# An antibody site on tRNA 2-thiouridine synthesizing protein A

The target is tRNA 2-thiouridine synthesizing protein A from Actinomycetota, a member of a family that relays sulfur for tRNA modification. The chemical problem is a mixed surface: greasy helix residues lie close to lysine, arginine and aspartate side chains, so a binder has to bury the first group while answering charges of both signs. The binder is an antibody Fv, a heavy-chain and a light-chain variable domain. Structures and outcomes here are all computed predictions; no assay stands behind them.

Target sequence: MAESLPTADQVLDCTGMQCPLPVIKTAQAIKSISAGQVLELLATDPGVDPDMRAWTGRTGNDLLDVRKDGDVFHVLIRRVK

Starting design: VH: DVQLKQSGPGLVQPSQSLSITCTVSGFSLTDYPIHWVRQSPGKGLEWLGVIYRNGGAHYNAAFISRLTISKDNSKSQVFFKMNSLQANDTGIYYCGRILIVTPGSYWGQGTSVTVSS VL: DIQMTQTTSSLSASLGDRVTISCRASQDIDGFLNWYQQKPDGTVKLLIYYADDLDSGVPSRFSGSGSGTDYSLTISNLEQEDIATYFCQQGYDYPFTFGGGTKLEIK

Predicted complex (target, then binder):
Amino acid sequence: MAESLPTADQVLDCTGMQCPLPVIKTAQAIKSISAGQVLELLATDPGVDPDMRAWTGRTGNDLLDVRKDGDVFHVLIRRVK
Amino acid sequence: DVQLKQSGPGLVQPSQSLSITCTVSGFSLTDYPIHWVRQSPGKGLEWLGVIYRNGGAHYNAAFISRLTISKDNSKSQVFFKMNSLQANDTGIYYCGRILIVTPGSYWGQGTSVTVSS
Amino acid sequence: DIQMTQTTSSLSASLGDRVTISCRASQDIDGFLNWYQQKPDGTVKLLIYYADDLDSGVPSRFSGSGSGTDYSLTISNLEQEDIATYFCQQGYDYPFTFGGGTKLEIK
């Protein structure tokens, strides 16, 4: 059976932005949601994938999913602290 | 191994243009942005701009009127051109693969530029 | 623009010493900070990325720390090859900006 991903509590649209701007904007936006809430980042620069893996690993936030749909990366992050 | 090698003239007359070519190896310009930074006695290290992997550029507002960064992905070359140089543009100009949250930032060897009469 | 301040412009220390170089940002930069070593010949190398991660091949006697606006680079067991100028750089907002540098000398 497929495990469904949670619905994002906020969506951050960084499409058209070049790295490192998406990870910077994520670091800012995560402060506006509560622990346990989910942020969805939209981005088009492929550098977002390694940046978000490094950032979530460092900050201890959960990287729930990295999916590409067409040219758009959809990154789901759960704020942990 | 990742390398960035710089070329270009070291002595430039006032009001003339500076051109530097940064040739990269060990990675593709389609995978990484390239930044430009200069170092001068009066202002230390200054970020000048970046060319992104998609070919778009972003410039420091202080330099945008006279700076152009471009590249040729197939030749692994990034081109830096700055017009209307004056004495306070004297310094060392670097190209660099600069990453913030991941490892593997590398700088070129630098191009020493002297603007003299 | 985010200003980066290294209040100590030069340090003199002995071989084997532990030195700490400070860097302060004019606003919270959330750990988006690199430390560089510039050798006397002008060669620049990354030491620390993301405030406290060692770049590949960098000796473990280098370490980074800090958060918010205050960051530090520590060099333990100082060696002759550590003679250099050390710069912090924020990567939180364009234009990227650098500290004024701290020149390390061996006395």

Residues are numbered sequentially along each chain. On the target, Val23, Ile24, Ala27, Gln28 and Lys31 share a helical stretch. Trp55 and Arg58 lie on another, and Gln18, Cys19, Pro20 and Asp45 sit in loops. In the starting model, the heavy chain reaches Gln18, Asp45, Pro46 and Asp51, while the light chain covers the Val23 to Lys31 stretch, Trp55 and Arg58.

## The light-chain CDR-L3 loop

The first mutant carries light-chain Asp93Glu. It is predicted to bind about as well as the starting design, which stays in place. Neither the old aspartate nor the new glutamate holds a lasting contact with the target. The replacement keeps the negative charge and adds only a little length, which probably explains why so little changes.

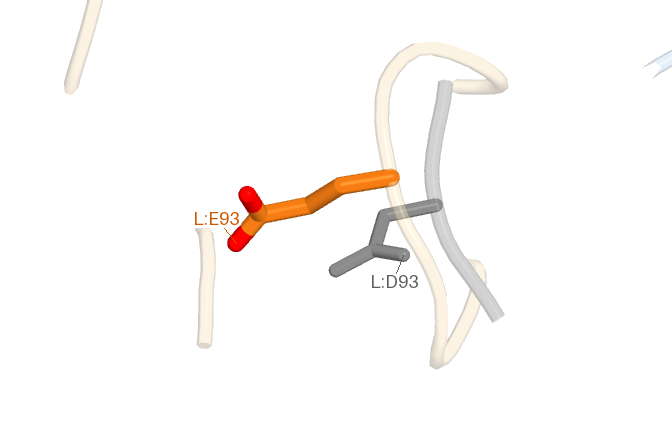
Light-chain Asp93Glu in close-up, old side chain gray and new one orange; target residues would be blue, but none is close enough to be drawn. The close-ups each come from a single predicted structure, whose polar contacts are dashed; only those that persist from model to model count as bonds in the text.

The next mutant, light-chain Gly91Asp, shows a predicted loss and is not kept. Position 91 only grazes target Ile24 before and after. The differences appear elsewhere: heavy-chain Val101 leaves Asp51, light-chain Phe32 leaves Val23, and light-chain Tyr50 loses its hydrogen bond to Trp55. New contacts from heavy-chain Asn54 to Gln18 and from heavy-chain Ile100 to Pro20 and Val23 do not make up for this. A likely reason is that a charged side chain, where glycine had none, disturbs how the loops settle.

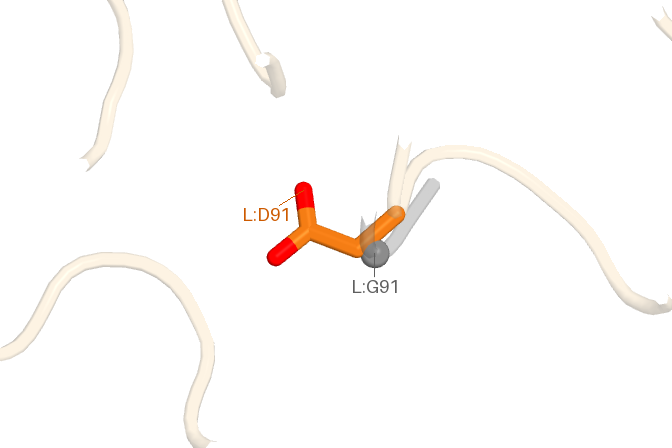
Light-chain Gly91Asp in close-up, with no target residue close enough to be drawn.

## CDR-H2 beside Asp45, and both chains near Gln28

Heavy-chain Arg53Leu is a large predicted loss, so the starting design remains the best design so far. Arg53 forms a salt bridge with target Asp45 and lies against Pro46; the leucine merely brushes Asp45. Leucine has no charge to offer an aspartate, and that missing pairing is the probable cause.

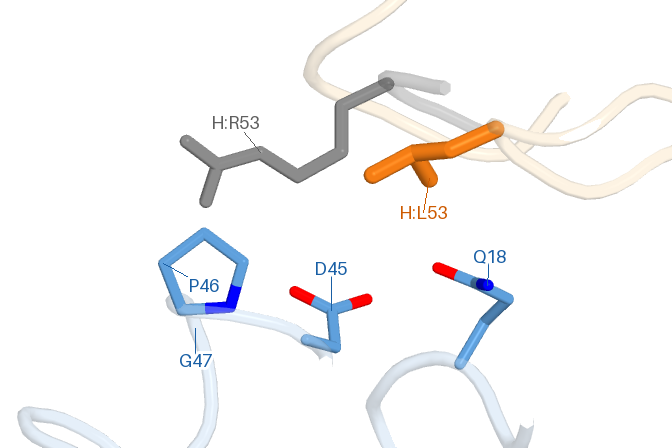
Heavy-chain Arg53Leu in close-up, with target Gln18, Asp45, Pro46 and Gly47.

The following mutant combines heavy-chain Tyr52Arg + light-chain Tyr92Arg. Together they are predicted to weaken binding severely, and neither is carried forward. Beforehand, Tyr52 rests on target Gln18, while Tyr92 covers Ile24 and Gln28 and hydrogen-bonds to Gln28. The model gives no trustworthy placement for the mutant, so its new contacts cannot be read. Losing two aromatic rings in exchange for two positive charges may be the trouble, but the pair does not show which replacement matters more.

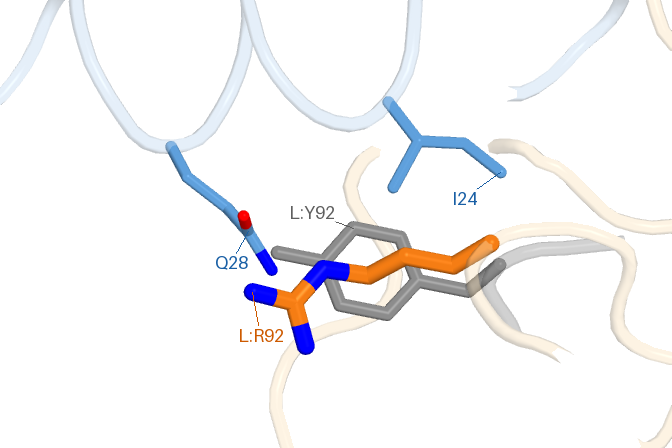
Light-chain Tyr92Arg in close-up, with target Ile24 and Gln28.

## CDR-L3 near Pro20, and Arg53 once more

Light-chain Tyr94Trp brings a predicted loss, and the starting design is retained. Tyr94 lightly touches target Cys19, Pro20 and Leu21, whereas the tryptophan settles against Pro20. That looks like a firmer contact, so the contacts do not explain the result. The larger side chain may simply fit this spot less well.

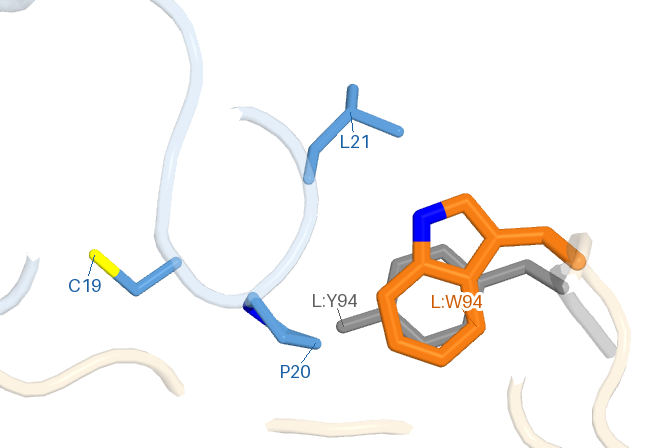
Light-chain Tyr94Trp in close-up, with target Cys19, Pro20 and Leu21.

Heavy-chain Arg53Ser is also predicted to weaken binding, and the best design so far does not change. The salt bridge to target Asp45 and the packing on Pro46 give way to a faint touch on Asp45. The salt bridge between light-chain Asp28 and target Lys31 disappears as well. Serine is polar but short and uncharged, so it probably cannot replace what arginine supplies.

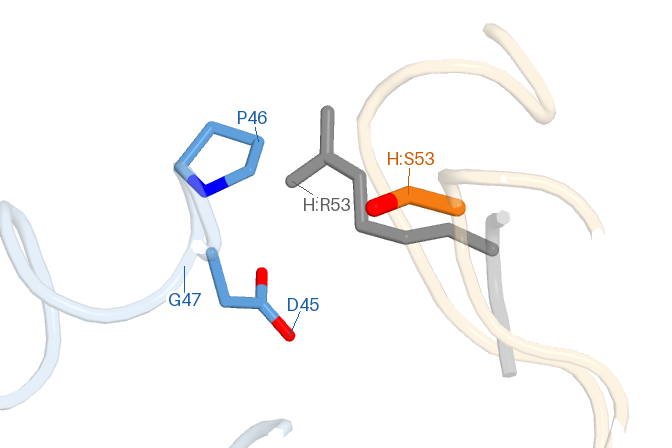
Heavy-chain Arg53Ser in close-up, with target Asp45, Pro46 and Gly47.

## The end of CDR-L3, and CDR-L1 over the helix

The next mutant joins light-chain Asp93Glu + light-chain Phe96Trp. It shows a predicted gain and becomes the best design so far, with both replacements carried forward. Residue 93 still has no lasting contact, but at position 96 a slight phenylalanine touch on target Pro20 becomes real tryptophan packing. Light-chain Phe32 loses its contact with Val23 in the process. Since Asp93Glu alone makes little difference in the same starting design, the gain probably comes from the broader aromatic surface of Trp96, although a joint effect is not excluded.

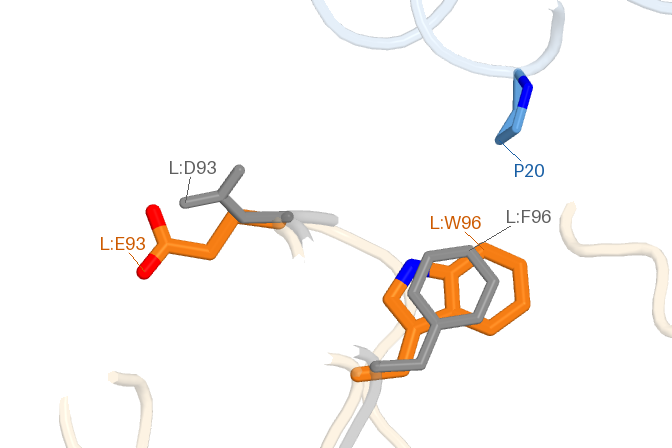
Light-chain Phe96Trp and Asp93Glu in close-up, with target Pro20.

Light-chain Asp30Tyr + light-chain Phe32Ile follows, built on that improved design. The pair is predicted to weaken binding by a wide margin and is dropped. Asp30 had a salt bridge with target Lys31, and Phe32 lay on Ile24 and Ala27; neither new side chain keeps a lasting contact. Asp28 also lets go of Lys31, while heavy-chain Ile100 gains Pro20 and Ile24. Lost negative charge near a lysine and a smaller greasy side chain both plausibly hurt, but their shares cannot be separated.

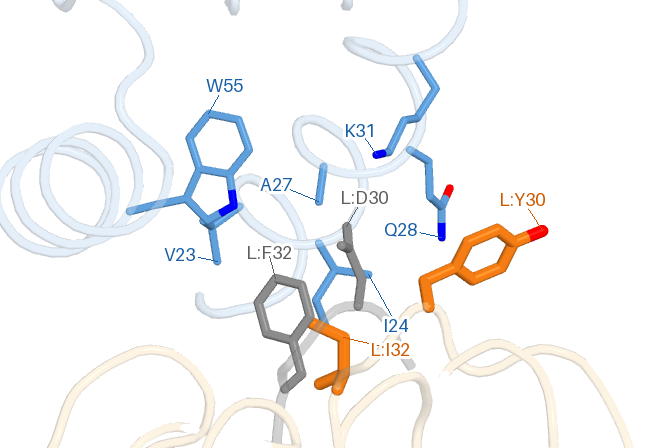
Light-chain Phe32Ile and Asp30Tyr in close-up, with target Val23, Ile24, Ala27, Gln28, Lys31 and Trp55.

## Heavy-chain CDR-H2 and CDR-H1

Heavy-chain Asn54Asp is a large predicted loss and is set aside. Curiously, the aspartate gains a hydrogen bond to target Gln18, which the asparagine only grazed. Heavy-chain Val101 meanwhile loses its packing on Asp51. One new hydrogen bond evidently does not settle the matter; an added negative charge on a side of the site that already holds target Asp45 may be unwelcome, though the contacts do not account for so large a drop.

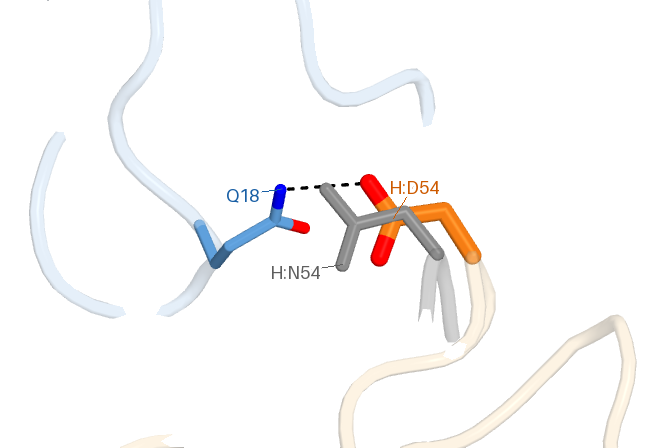
Heavy-chain Asn54Asp in close-up, with target Gln18.

Heavy-chain Pro33Gly, in CDR-H1, is predicted to strengthen binding and joins the best design so far. Neither proline nor glycine has a lasting contact with the target, and no other contact change stands out. The contacts therefore leave the gain unexplained; glycine's greater backbone freedom could help the loop settle, but that is only a possibility.

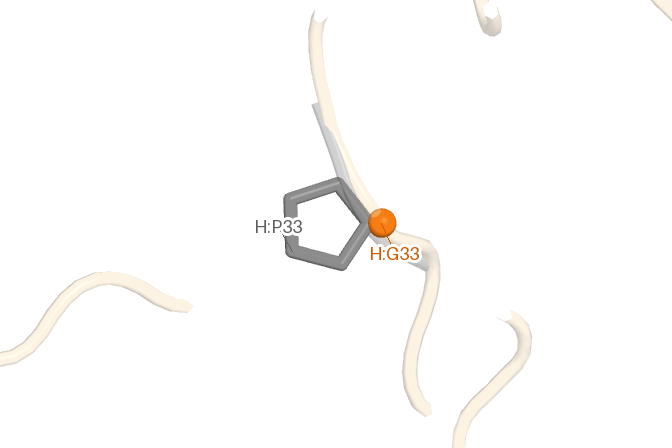
Heavy-chain Pro33Gly in close-up, with no target residue close enough to be drawn.

## CDR-L2 beside Arg58

Light-chain Asp53Gly gives another predicted gain and is carried forward. This is surprising at first, because Asp53 forms a salt bridge with target Arg58 and the glycine barely reaches it. Neighboring light-chain Asp52 can still answer that arginine, so the second acid may be dispensable. Phe32 also regains its packing on Val23, though this alone does not prove the cause.

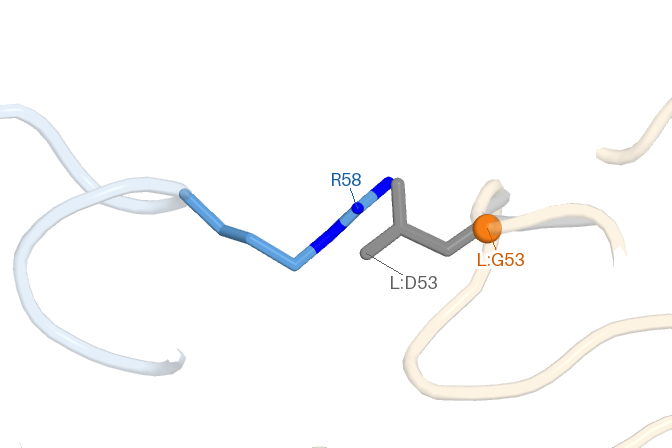
Light-chain Asp53Gly in close-up, with target Arg58.

At the same position, light-chain Gly53Arg is predicted to weaken binding, so the glycine stays. The new arginine places a positive charge near target Arg58, and heavy-chain Val101 loses its contact with Val23. Repulsion between like charges is the likely reason.

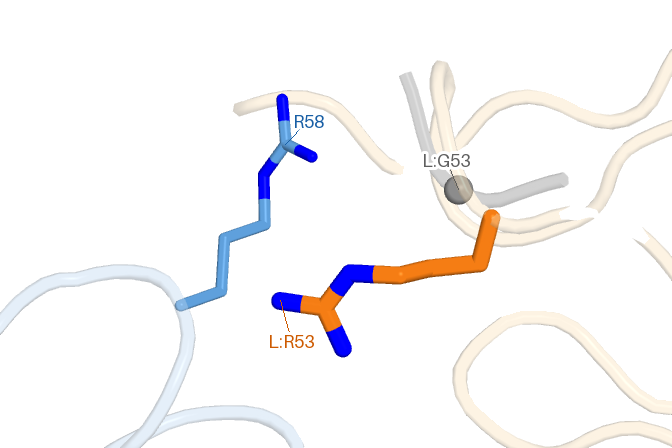
Light-chain Gly53Arg in close-up, with target Arg58.

## CDR-H2 and CDR-L1 revisited

Heavy-chain Arg53Thr is a predicted loss, and Arg53 is kept. The salt bridge with target Asp45 and the packing on Pro46 are replaced by passing touches on Gln18 and Asp45. As an uncharged side chain, threonine probably cannot satisfy the aspartate.

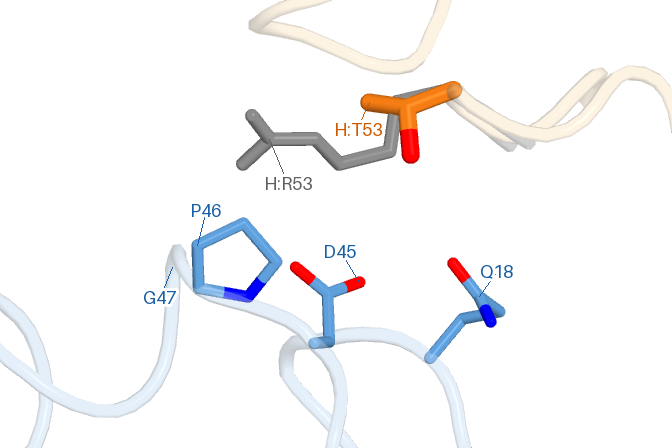
Heavy-chain Arg53Thr in close-up, with target Gln18, Asp45, Pro46 and Gly47.

Light-chain Phe32Tyr is predicted to weaken binding greatly and goes no further. Phe32 packs on target Val23, Ile24, Ala27 and Trp55. The mutant's placement is too uncertain for its contacts to be read, so any explanation is tentative: tyrosine keeps the ring but adds a polar hydroxyl, which may suit these mostly greasy surroundings poorly.

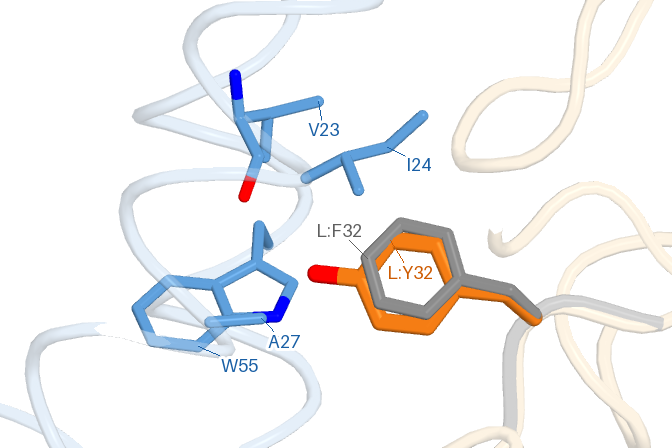
Light-chain Phe32Tyr in close-up, the mutant laid onto the earlier design's pose, with target Val23, Ile24, Ala27 and Trp55.

Light-chain Asp28Tyr leaves predicted binding roughly level, and Asp28 is retained. The aspartate's salt bridge with target Lys31 gives way to a tyrosine that hydrogen-bonds to the same lysine and packs on it. The two kinds of contact seem to offset each other.

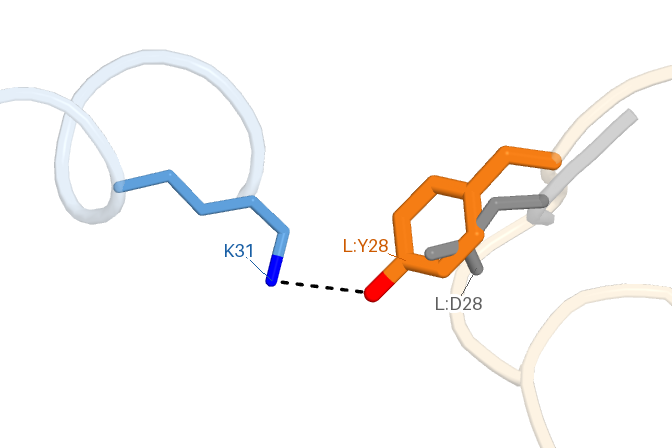
Light-chain Asp28Tyr in close-up, with target Lys31.

Heavy-chain Tyr52Phe likewise produces no clear predicted change, and Tyr52 stays. Both side chains pack on target Gln18, which suggests that the aromatic ring matters more here than the hydroxyl.

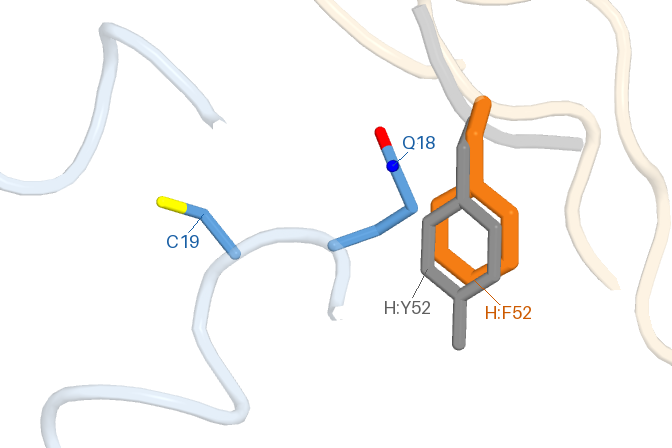
Heavy-chain Tyr52Phe in close-up, with target Gln18 and Cys19.

## The assembled interface

The overall best design carries heavy-chain Pro33Gly and light-chain Asp53Gly + Asp93Glu + Phe96Trp. Its predicted gain over the starting design is large, and its modelled interface is confident.

Final design: VH: DVQLKQSGPGLVQPSQSLSITCTVSGFSLTDYGIHWVRQSPGKGLEWLGVIYRNGGAHYNAAFISRLTISKDNSKSQVFFKMNSLQANDTGIYYCGRILIVTPGSYWGQGTSVTVSS VL: DIQMTQTTSSLSASLGDRVTISCRASQDIDGFLNWYQQKPDGTVKLLIYYADGLDSGVPSRFSGSGSGTDYSLTISNLEQEDIATYFCQQGYEYPWTFGGGTKLEIK

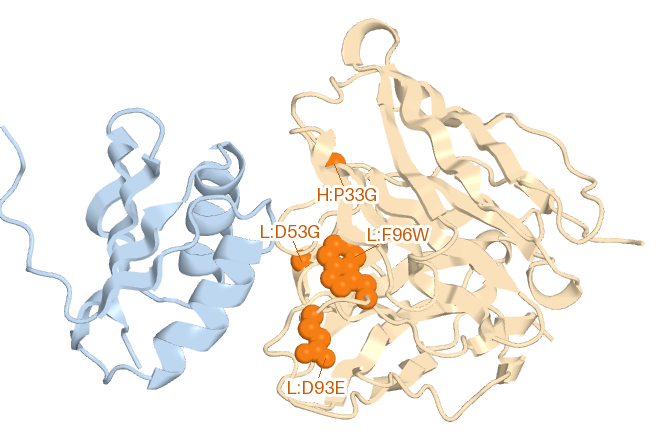
The whole final complex, target pale blue and binder pale orange, with the side chains that differ from the start as orange spheres.

## What this target wants from a binder

On the heavy chain, the predictions favor arginine at position 53, facing target Asp45 and Pro46; leucine, serine and threonine all fall short. Position 52 accepts tyrosine or phenylalanine against Gln18. Arginine there looks risky, but it was modelled only alongside a second replacement. Asparagine is favored over aspartate at 54, and glycine over proline at 33, for reasons the contacts do not reveal.

On the light chain, phenylalanine at 32 is the greasy center, set against Val23, Ile24, Ala27 and Trp55. Tyrosine is predicted to do badly there, and isoleucine is doubtful because it came paired with the loss of Asp30. Near Lys31, position 28 can be aspartate or tyrosine, while an acid at 30 seems sensible but is untested alone. Beside Arg58, the final model keeps Asp52 as the acidic partner, and the predictions favor a small glycine at 53 and disfavor arginine.

In CDR-L3, the predictions favor glycine at 91, tyrosine over tryptophan at 94 and, most probably, tryptophan at 96 against Pro20. Position 93 tolerates either acid. The broader pattern to carry away is to match each charge with its opposite, keep the greasy center aromatic and free of added polarity, and not assume that an extra contact means stronger predicted binding.